# A study guide to a small binder and its landmark ring

A phenylalanine ring on a loop is the landmark of this site, and much of the binder gathers around it. The target is a Lysozyme inhibitor LprI N-terminal domain-containing protein from Elstera, and the binder is a minibinder of 64 residues. Every structure and every outcome described here comes from computation; nothing has been measured at the bench.

Target sequence: MRVMTMVQQGFLVTLLGLAGPALGQSPAGTLMTDPREIATCLCLNQSVQKREGELGAVRATYEALRQSIADQTTALNTKRPTVNVNDPTSVDAFRAQMEKRDDDEARLEQEVLPGLQTQTANYNARVADYSQRCGGRFMDEPVLKAVQKTLVCTIEP

Starting binder sequence: DASDFANTLYTSSQLEKFLALIKEEFKDDPEEGERLREIFKNGTAEELAEAKKDYDFSDLFAKL

Predicted structure:
């Protein structure tokens, strides 16, 4: 039980010492037989998958921009000693290159990174909700098949 | 991790295979294995939540 014993440290979030029966959360056990509960879990699963895709896209944008800034910085450092300070065109081209890198840095810090942090938090929150309500449970197969025939999910269940 | 969600929806027909995986995983601690199997068969939401605090079942679910 390699992975299971590693979680034994007990640093898992102790969710609510009063996790008694709350309205809107079924007191149901591991077998899920209520079609509304099954539908909720199907839609939560779909929402997690959608948020994962959105997070992946934002993460890829962040990493690409970060790498581009690193490459621009290297190019600027390589080019700097070759700039002819007596040639206005050469100076203006180097200045424009610096401004582009600085603009990209500002965009990374002010827009892209905060967006990544927000999407990460939203994704983690949805995963936690799915895990709490649906994780480790098994859906009654006849009921599941019936629910799937008529299921309609919005982005936010 | 949400990358593992592709096969996270499980049916009652998969439960018996999962119980067998628990039995094999806990073959060196059969009392704990039986306790966990009973939780997955007939346990309450509270019992399941407590088991999930102590163990990460993700690798076993991935084998379904």
């Amino acid at each position: 039980m390699r992975v299971m014993t590693m979680v034994q440290q007990g640093f898992l979030v102790t969710l609510l010492g009063l996790a008694g029966p709350a309205l809107g959360q079924s007191p149901a056990g591991t077998l899920m037989t209520d079609p509304r509960e099954i539908a909720t879990c199907l839609c939560l699963n779909q929402s997690v998958q959608k948020r994962e895709g959105e997070l992946g896209a934002v993460r890829a944008t962040y990493e690409a921009l970060r790498q581009s800034i690193a490459d621009q910085t290297t190019a600027l450092n390589t080019k700097r000693p070759t700039v002819n300070v007596n040639d206005p065109t050469s100076v203006d081209a180097f200045r424009a290159q610096m401004e582009k890198r600085d603009d990209d840095e500002a965009r990374l810090e002010q827009e892209v990174l905060p967006g990544l942090q927000t999407q990460t938090a939203n994704y983690n929150a949805r995963v936690a909700d799915y895990s709490q309500r649906c994780g480790g449970r098994f859906m009654d197969e006849p009921v599941l098949k019936a629910v799937q025939k008529t299921l309609v999910c919005t982005i936010e269940p | 991790d949400a990358s593992d969600f592709a096969n996270t929806l499980y049916t009652s027909s998969q439960l018996e295979k999962f119980l067998a995986l628990i039995k094999e995983e806990f073959k060196d601690d059969p009392e704990e294995g039986e306790r966990l199997r009973e939780i997955f068969k007939n346990g309450t939401a509270e019992e399941l939540a407590e088991a999930k605090k102590d163990y990460d079942f993700s690798d076993l679910f991935a084998k379904l």

The landmark ring is the target's F138. In the starting design, the binder's Y10, L15, F18, F61 and L64 all rest against it. Next to it, the backbones of Y10 and S12 hydrogen-bond with the backbone of the target's M139, and the side chains of S12 and S13 reach the target's E141. Further along, the binder's L9 lies against L42, N45 and Y130 on the target's helices, while F40 and L48 meet the target's loop at T30 and G136. This design is the first "current lead". Each variant below is built on the lead of the moment and compared with it.

1. Would A2L + S3H + S12N make the binder better? Probably not; predicted binding looks unchanged, and the starting design remains the current lead. A2 and S3 sit in the binder's leading loop, and S12 opens helix 1. L2 now rests against the target's V127, whereas H3 finds no steady partner. N12 keeps the backbone pairing with M139 but trades its side chain's hydrogen bond to the backbone of E141 for one to D140. L64 also lets go of F138. Perhaps one polar contact simply replaces another at position 12, but the three changes came together.

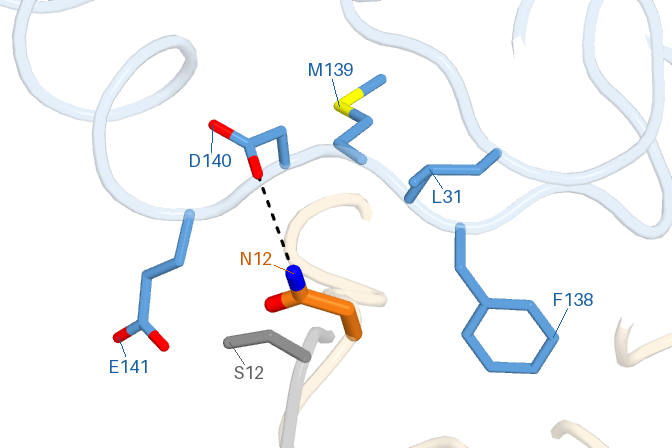
Close-up of S12N, with the old side chain in gray, the new one in orange and the target's residues, including F138, M139, D140 and E141, in blue. Throughout, dashed lines are the polar contacts of just the one model drawn; the discussion ignores those that don't recur across predictions.

2. Tell me plainly whether F61Y helps or harms the binder's binding. It helps, according to the prediction, and F61Y is carried forward into the current lead. Position 61 lies on helix 4, where the old phenylalanine rests against the target's G136 and F138. The tyrosine keeps both contacts, and its side chain adds a hydrogen bond to the backbone of G136. Y10 also gains contact with G136. The likely reason is that tyrosine keeps the aromatic ring and brings a hydroxyl group that phenylalanine lacks.

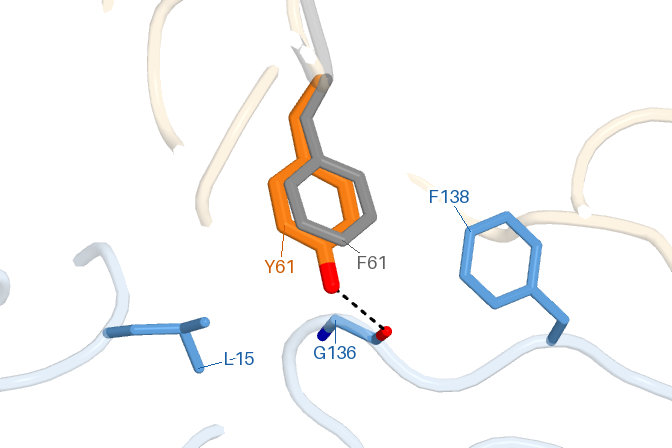
Close-up of F61Y, the old binder laid onto the new pose, with the target's L15, G136 and F138.

3. Is the F18H variant predicted to strengthen or weaken binding to the target? Neither; predicted binding stays about the same, so the current lead does not change. F18 sits on helix 1 with its ring against the target's F138, and H18 stays against that same residue. Histidine is smaller and more polar but still aromatic, which may be why the swap is tolerated.

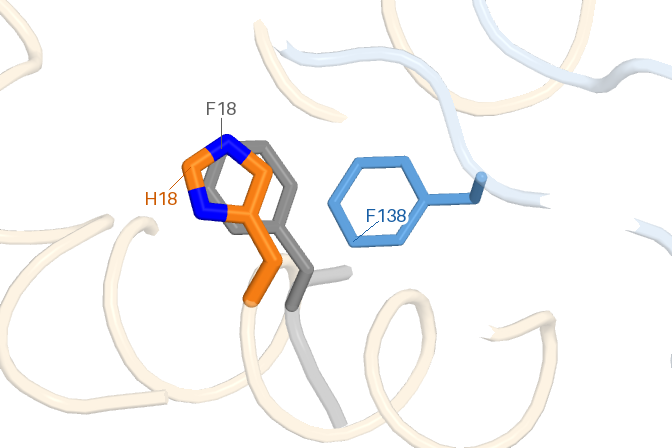
Close-up of F18H, with the target's F138.

4. Is I39H deleterious to binding of the target? No, it is predicted to be neutral, and the current lead stands. Residue 39, on helix 2, only grazes the target's T30, both as isoleucine and as histidine. Elsewhere, the binder's L15 picks up contact with T30 while Y10 loses G136. A side chain with so little contact probably has little to lose when its chemistry changes.

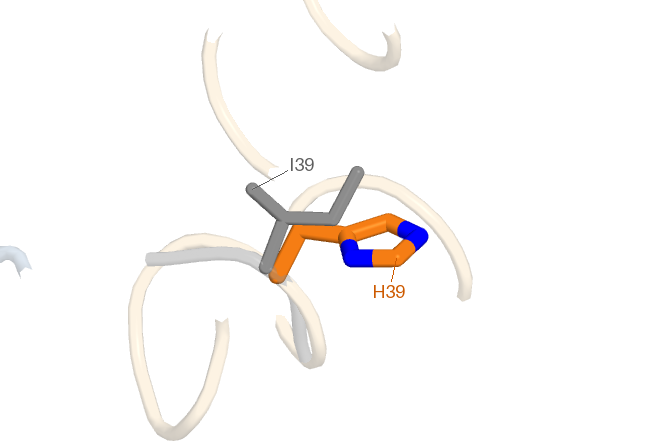
Close-up of I39H, where no target residue is close enough to be drawn.

5. If we make L9Y + G43Q + A49F, do we lose affinity? Yes, predicted affinity falls, and the current lead is kept. In the leading loop, L9 touches the target's L42, N45 and M139. Y9 gives up N45 but gains L144 and a hydrogen bond to Q148. On the loop before helix 3, G43 hardly meets the target, while Q43 lies against G29, T30 and L31 and hydrogen-bonds to the backbone of L31. Residue 49, on helix 3, has no steady contact before or after. The contacts do not explain the loss, and nothing here shows which change is responsible.

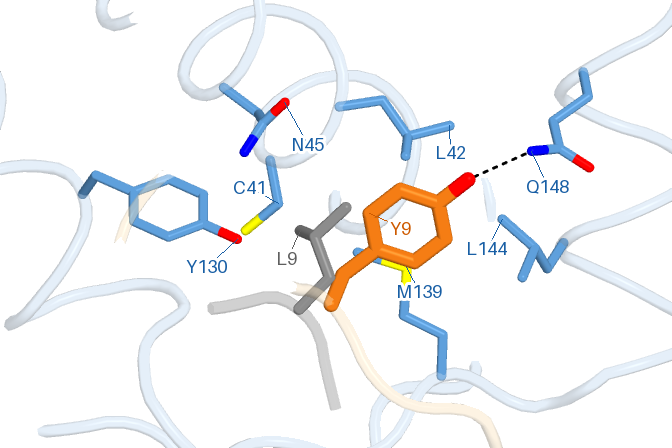
Close-up of L9Y, with target residues including L42, N45, M139, L144 and Q148.

6. Would D56S + F57K + S58N make the binder better? Probably not; it looks worse in the prediction, and the current lead is retained. These neighbors run from a loop into helix 4, and none has a steady target contact before or after. There are even gains elsewhere: L15 reaches the target's T30, and the side chain of K52 hydrogen-bonds to the backbone of G135. The interface therefore does not account for the result. One possibility is that putting a charged lysine in place of a greasy phenylalanine disturbs the binder itself, though the three changes are not separated.

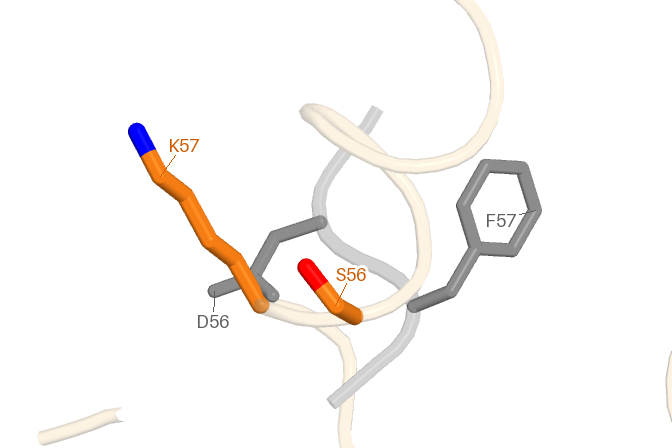
Close-up of D56S and F57K, the old binder laid onto the new pose, where no target residue is close enough to be drawn.

7. Tell me plainly whether L15N helps or harms the binder's binding. It harms it, and by a large margin in the prediction; the current lead stays. L15, on helix 1, lies against the target's L31 and F138. N15 still meets F138 but loses L31, and a new contact between the binder's F5 and the target's V127 does not make up for it. Asparagine is polar, so it is probably a poor substitute for leucine beside these greasy side chains.

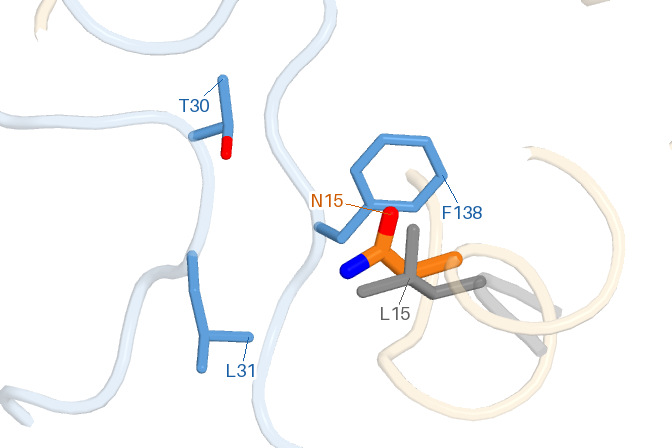
Close-up of L15N, with the target's T30, L31 and F138.

8. Is the D4A + N7L + L9I variant predicted to strengthen or weaken binding to the target? Predicted to strengthen it, and all three changes join the current lead. All lie in the leading loop. Residue 4 has no steady contact in either form. At position 7 the backbone keeps its hydrogen bond to the target's N45, while the new leucine side chain also meets V48 and Y130. I9 holds the same neighbors as L9: L42, N45 and M139. D1 gains a salt bridge with the target's R59 and the backbone of A2 a hydrogen bond to Y123, though the backbone of T8 loses its bond to Y130. The greasy contact from L7 may contribute, but the trio shares the credit.

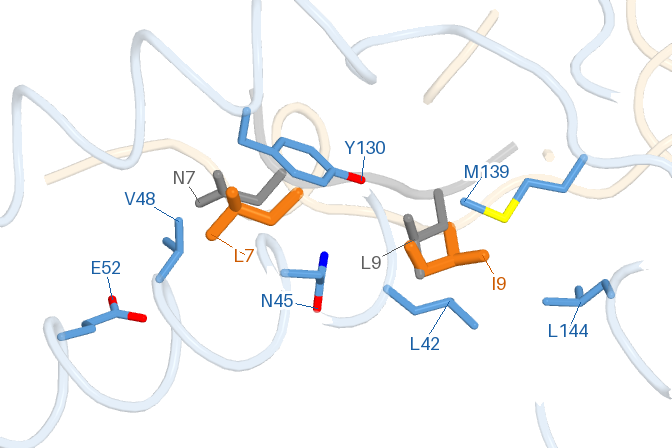
Close-up of L9I and N7L, with target residues including L42, N45, V48, Y130 and M139.

9. Is F5L + A6D + K52Y deleterious to binding of the target? No; it is predicted to be advantageous, and all three changes are carried into the current lead. In the leading loop, L5 settles against the target's V127, where F5 had no steady partner. D6, like A6 before it, just grazes Y130. On helix 3, residue 52 has only marginal contact near G136 in either form. L7 now also meets N45, and L48 meets G29. Against that, D1 loses R59, A2 loses Y123 and Y10 loses G136. The greasy match between L5 and V127 may help, but no single change can be credited.

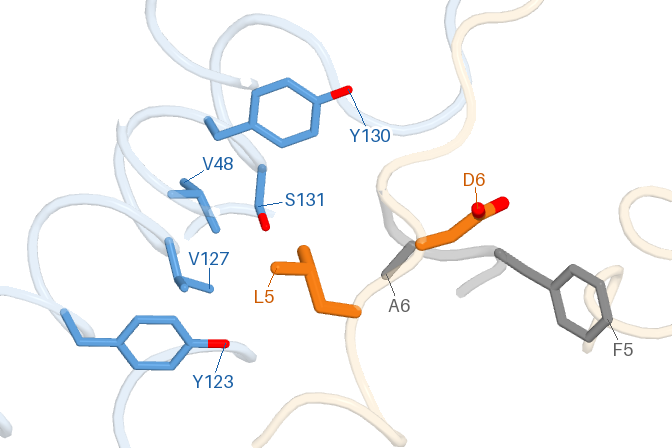
Close-up of F5L and A6D, the old binder laid onto the new pose, with target residues including V48, Y123, V127 and Y130.

10. If we make D1V + Y10E + L15I, do we lose affinity? Yes, predicted affinity falls sharply, and the current lead holds. D1 has no steady contact to lose. Y10 rests against the target's F138 and pairs with the backbone of M139, while L15 touches T30 and F138. The variant's binding pose is too uncertain to compare contacts. Placing a charged glutamate beside F138 is a plausible cause, but the three changes cannot be told apart.

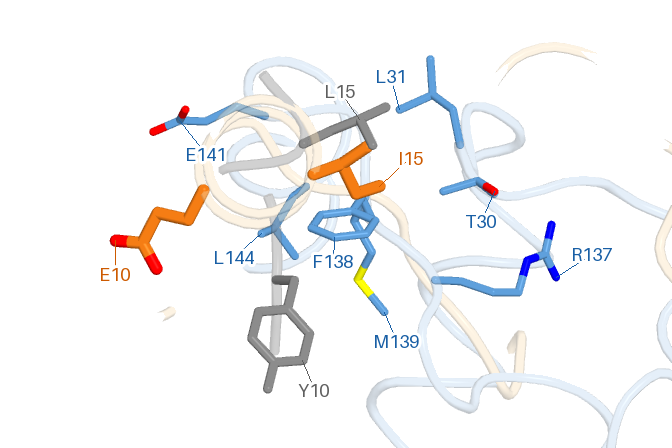
Close-up of L15I and Y10E, the variant laid onto the earlier design's pose, with target residues including T30, F138 and M139.

11. Would I9Q + Q14F + L15H make the binder better? Probably not; it looks much worse in the prediction, and the current lead is unchanged. I9 sits among the target's L42, N45 and M139, Q14 lies against F138, and L15 meets T30 and F138. No reliable placement emerges for the variant, so its new contacts are unknown. Two greasy side chains become more polar here, which may hurt, but the separate effects remain hidden.

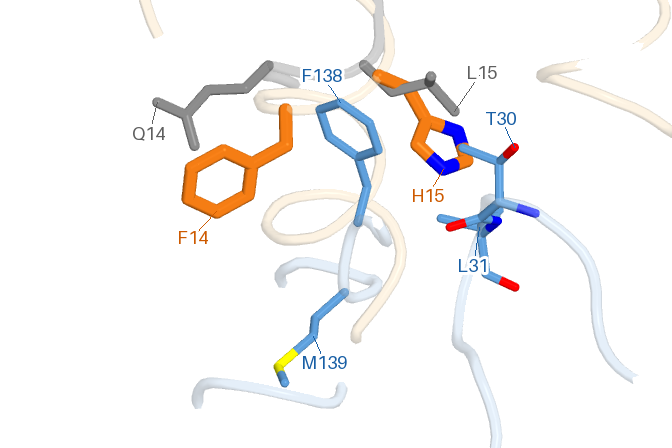
Close-up of L15H and Q14F, the variant laid onto the earlier design's pose, with the target's T30, L31, F138 and M139.

12. Tell me plainly whether Y10L helps or harms the binder's binding. It harms it, with a large predicted loss, so the current lead keeps its tyrosine. L10 still rests against the target's F138 and keeps the backbone pairing with M139. The visible losses are elsewhere: L7 parts from N45, and Y61 loses both its contact and its hydrogen bond at G136. Leucine lacks tyrosine's aromatic ring, which may matter beside F138.

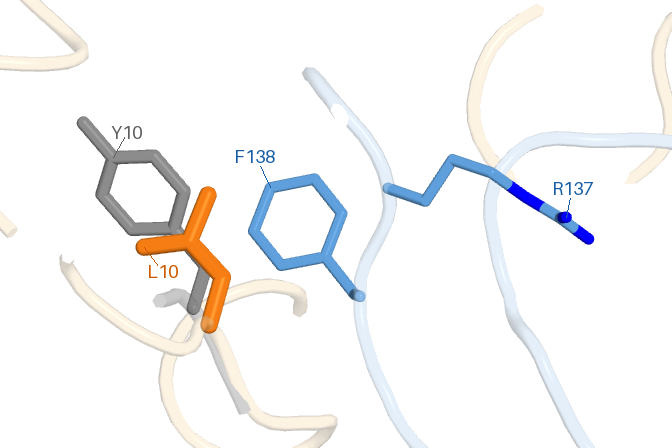
Close-up of Y10L, the old binder laid onto the new pose, with the target's R137 and F138.

13. Is the L5V + Q14F + L15D variant predicted to strengthen or weaken binding to the target? Predicted to weaken it, and strongly; the current lead remains. Before the changes, L5 touches the target's V127, Q14 touches F138, and L15 touches T30 and F138. Afterward the model cannot settle on a trustworthy pose. A charged aspartate in place of the greasy L15 is a likely burden, though its share of the loss is not isolated.

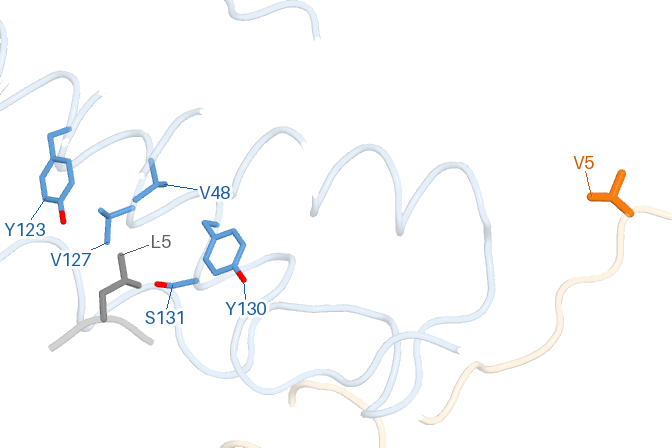
Close-up of L5V, the variant laid onto the earlier design's pose, with target residues including V48, Y123, V127 and Y130.

14. Is L7F + Y10F + F18L deleterious to binding of the target? Yes, strongly deleterious in the prediction, and the current lead stays in place. F7 keeps its backbone hydrogen bond to the target's N45 and touches V48, V127 and Y130, but its side chain leaves N45 and Q49. F10 and L18 keep the contacts of the residues they replace. Farther off, L48 loses G29 and Y61 loses G136 altogether. Phenylalanine's bulk at position 7 may be part of the trouble, but the changes are not tested apart.

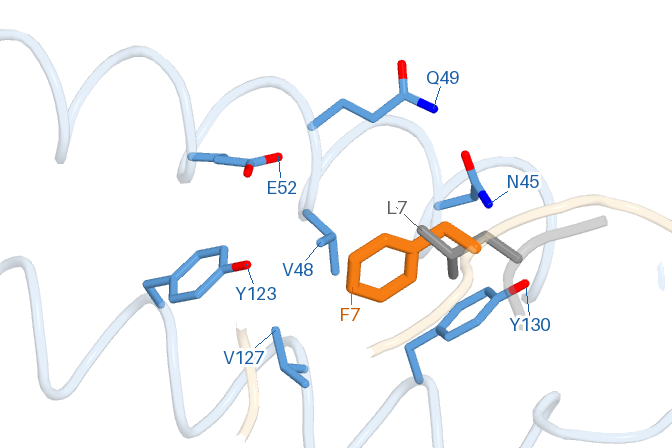
Close-up of L7F, with target residues including N45, V48, Q49, V127 and Y130.

15. If we make I9M, do we lose affinity? Yes, predicted affinity falls by a large margin, and the current lead keeps its isoleucine. M9 holds every neighbor of I9, namely the target's L42, N45 and M139, and adds Y130. F40 gains F138, while L48 loses G29. Such modest shifts do not explain so large a drop.

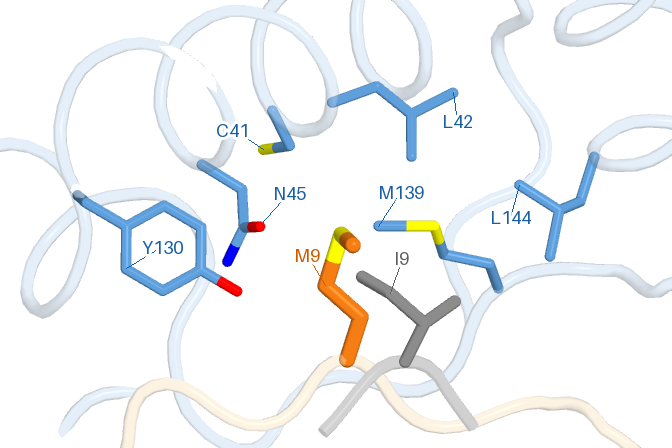
Close-up of I9M, with target residues including L42, N45, Y130 and M139.

16. Would Y10E + L15F + L48I make the binder better? Probably not; it looks far worse in the prediction, and the current lead survives. Y10 and L15 both lie against the target's F138, and L48, on helix 3, meets G29. The variant's pose cannot be predicted with confidence, so there are no new contacts to read. Glutamate's charge beside F138 is again a reasonable suspect, but only a suspect, since all three positions change at once.

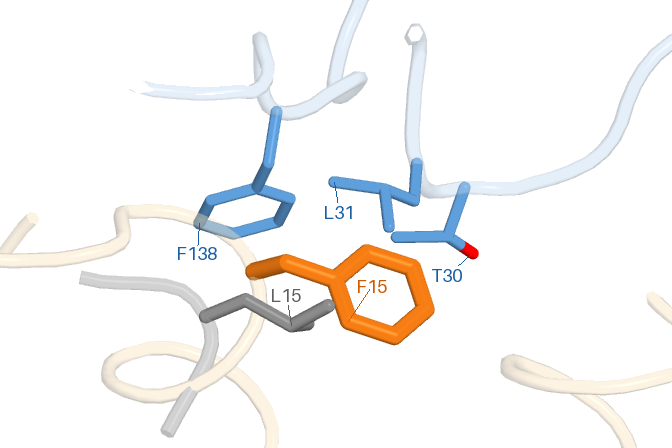
Close-up of L15F, the variant laid onto the earlier design's pose, with the target's T30, L31 and F138.

17. Tell me plainly whether A45E + Y61F + L64I helps or harms the binder's binding. Neither, really; predicted binding is about the same, and the current lead is not replaced. On helix 3, A45 only skims the target's G24 and S26, and E45 has no steady contact. F61 keeps F138 but loses G136 and the hydrogen bond to its backbone. I64, at the binder's end, stays against F138 just as L64 does. The lost hydrogen bond brings no visible penalty in this company; why is not clear from the contacts.

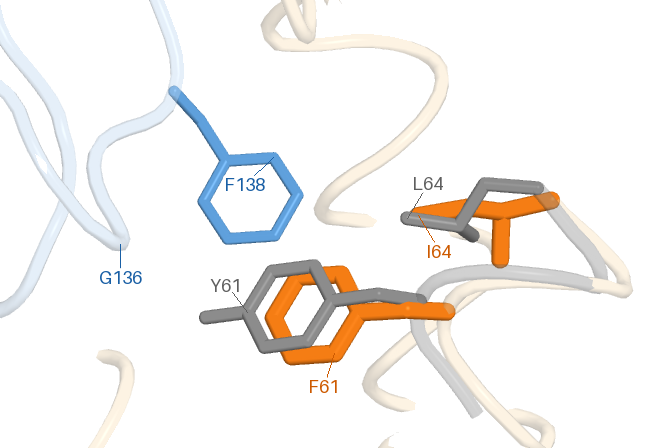
Close-up of Y61F and L64I, with the target's G136 and F138.

The overall best is therefore the lead set by F5L + A6D + K52Y, which also carries F61Y and D4A + N7L + L9I. It is predicted to bind far better than the starting design.

Final binder sequence: DASALDLTIYTSSQLEKFLALIKEEFKDDPEEGERLREIFKNGTAEELAEAYKDYDFSDLYAKL

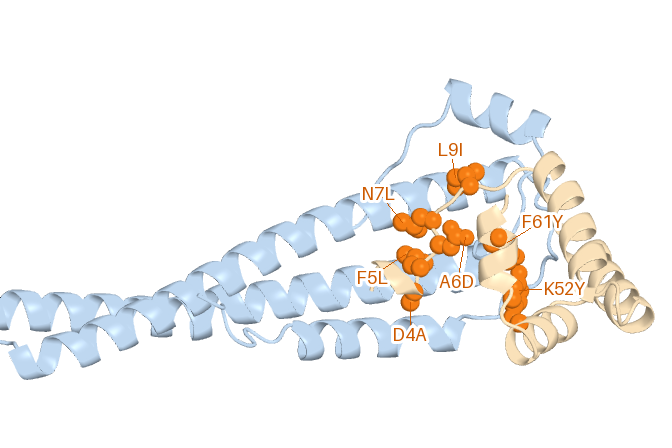
The whole final complex, with the target in pale blue, the binder in pale orange and the side chains that differ from the start as orange spheres.

What does this target want from a binder? Above all, the predictions favor a well-kept cluster around the target's F138. Position 15 calls for leucine: asparagine alone is costly, and isoleucine, histidine, aspartate and phenylalanine appear only in groups that fail. Position 10 favors tyrosine over leucine; glutamate and phenylalanine also fare badly there, but always in company. Position 18 accepts phenylalanine or histidine. Tyrosine at 61 improves on phenylalanine when tested alone, yet the later return to phenylalanine, with two other changes, costs nothing, so its value now is uncertain.

Against the target's helices, the predictions favor compact, greasy side chains: leucine at 5 and 7, and isoleucine at 9. The first two rest on grouped changes, so their separate worth is unproven. At 9, methionine alone is harmful, and tyrosine and glutamine belong to groups that lose. Near E141, small polar residues at 12 and 13 supply hydrogen bonds; asparagine at 12 is tolerated within its group, while 13 is untested.

The predictions advise against placing charge at 10 or 15, and against judging a change by its contact list alone. Position 39 touches little and tolerates change, but altering 56 to 58 together is harmful even though none of them has a steady contact with the target.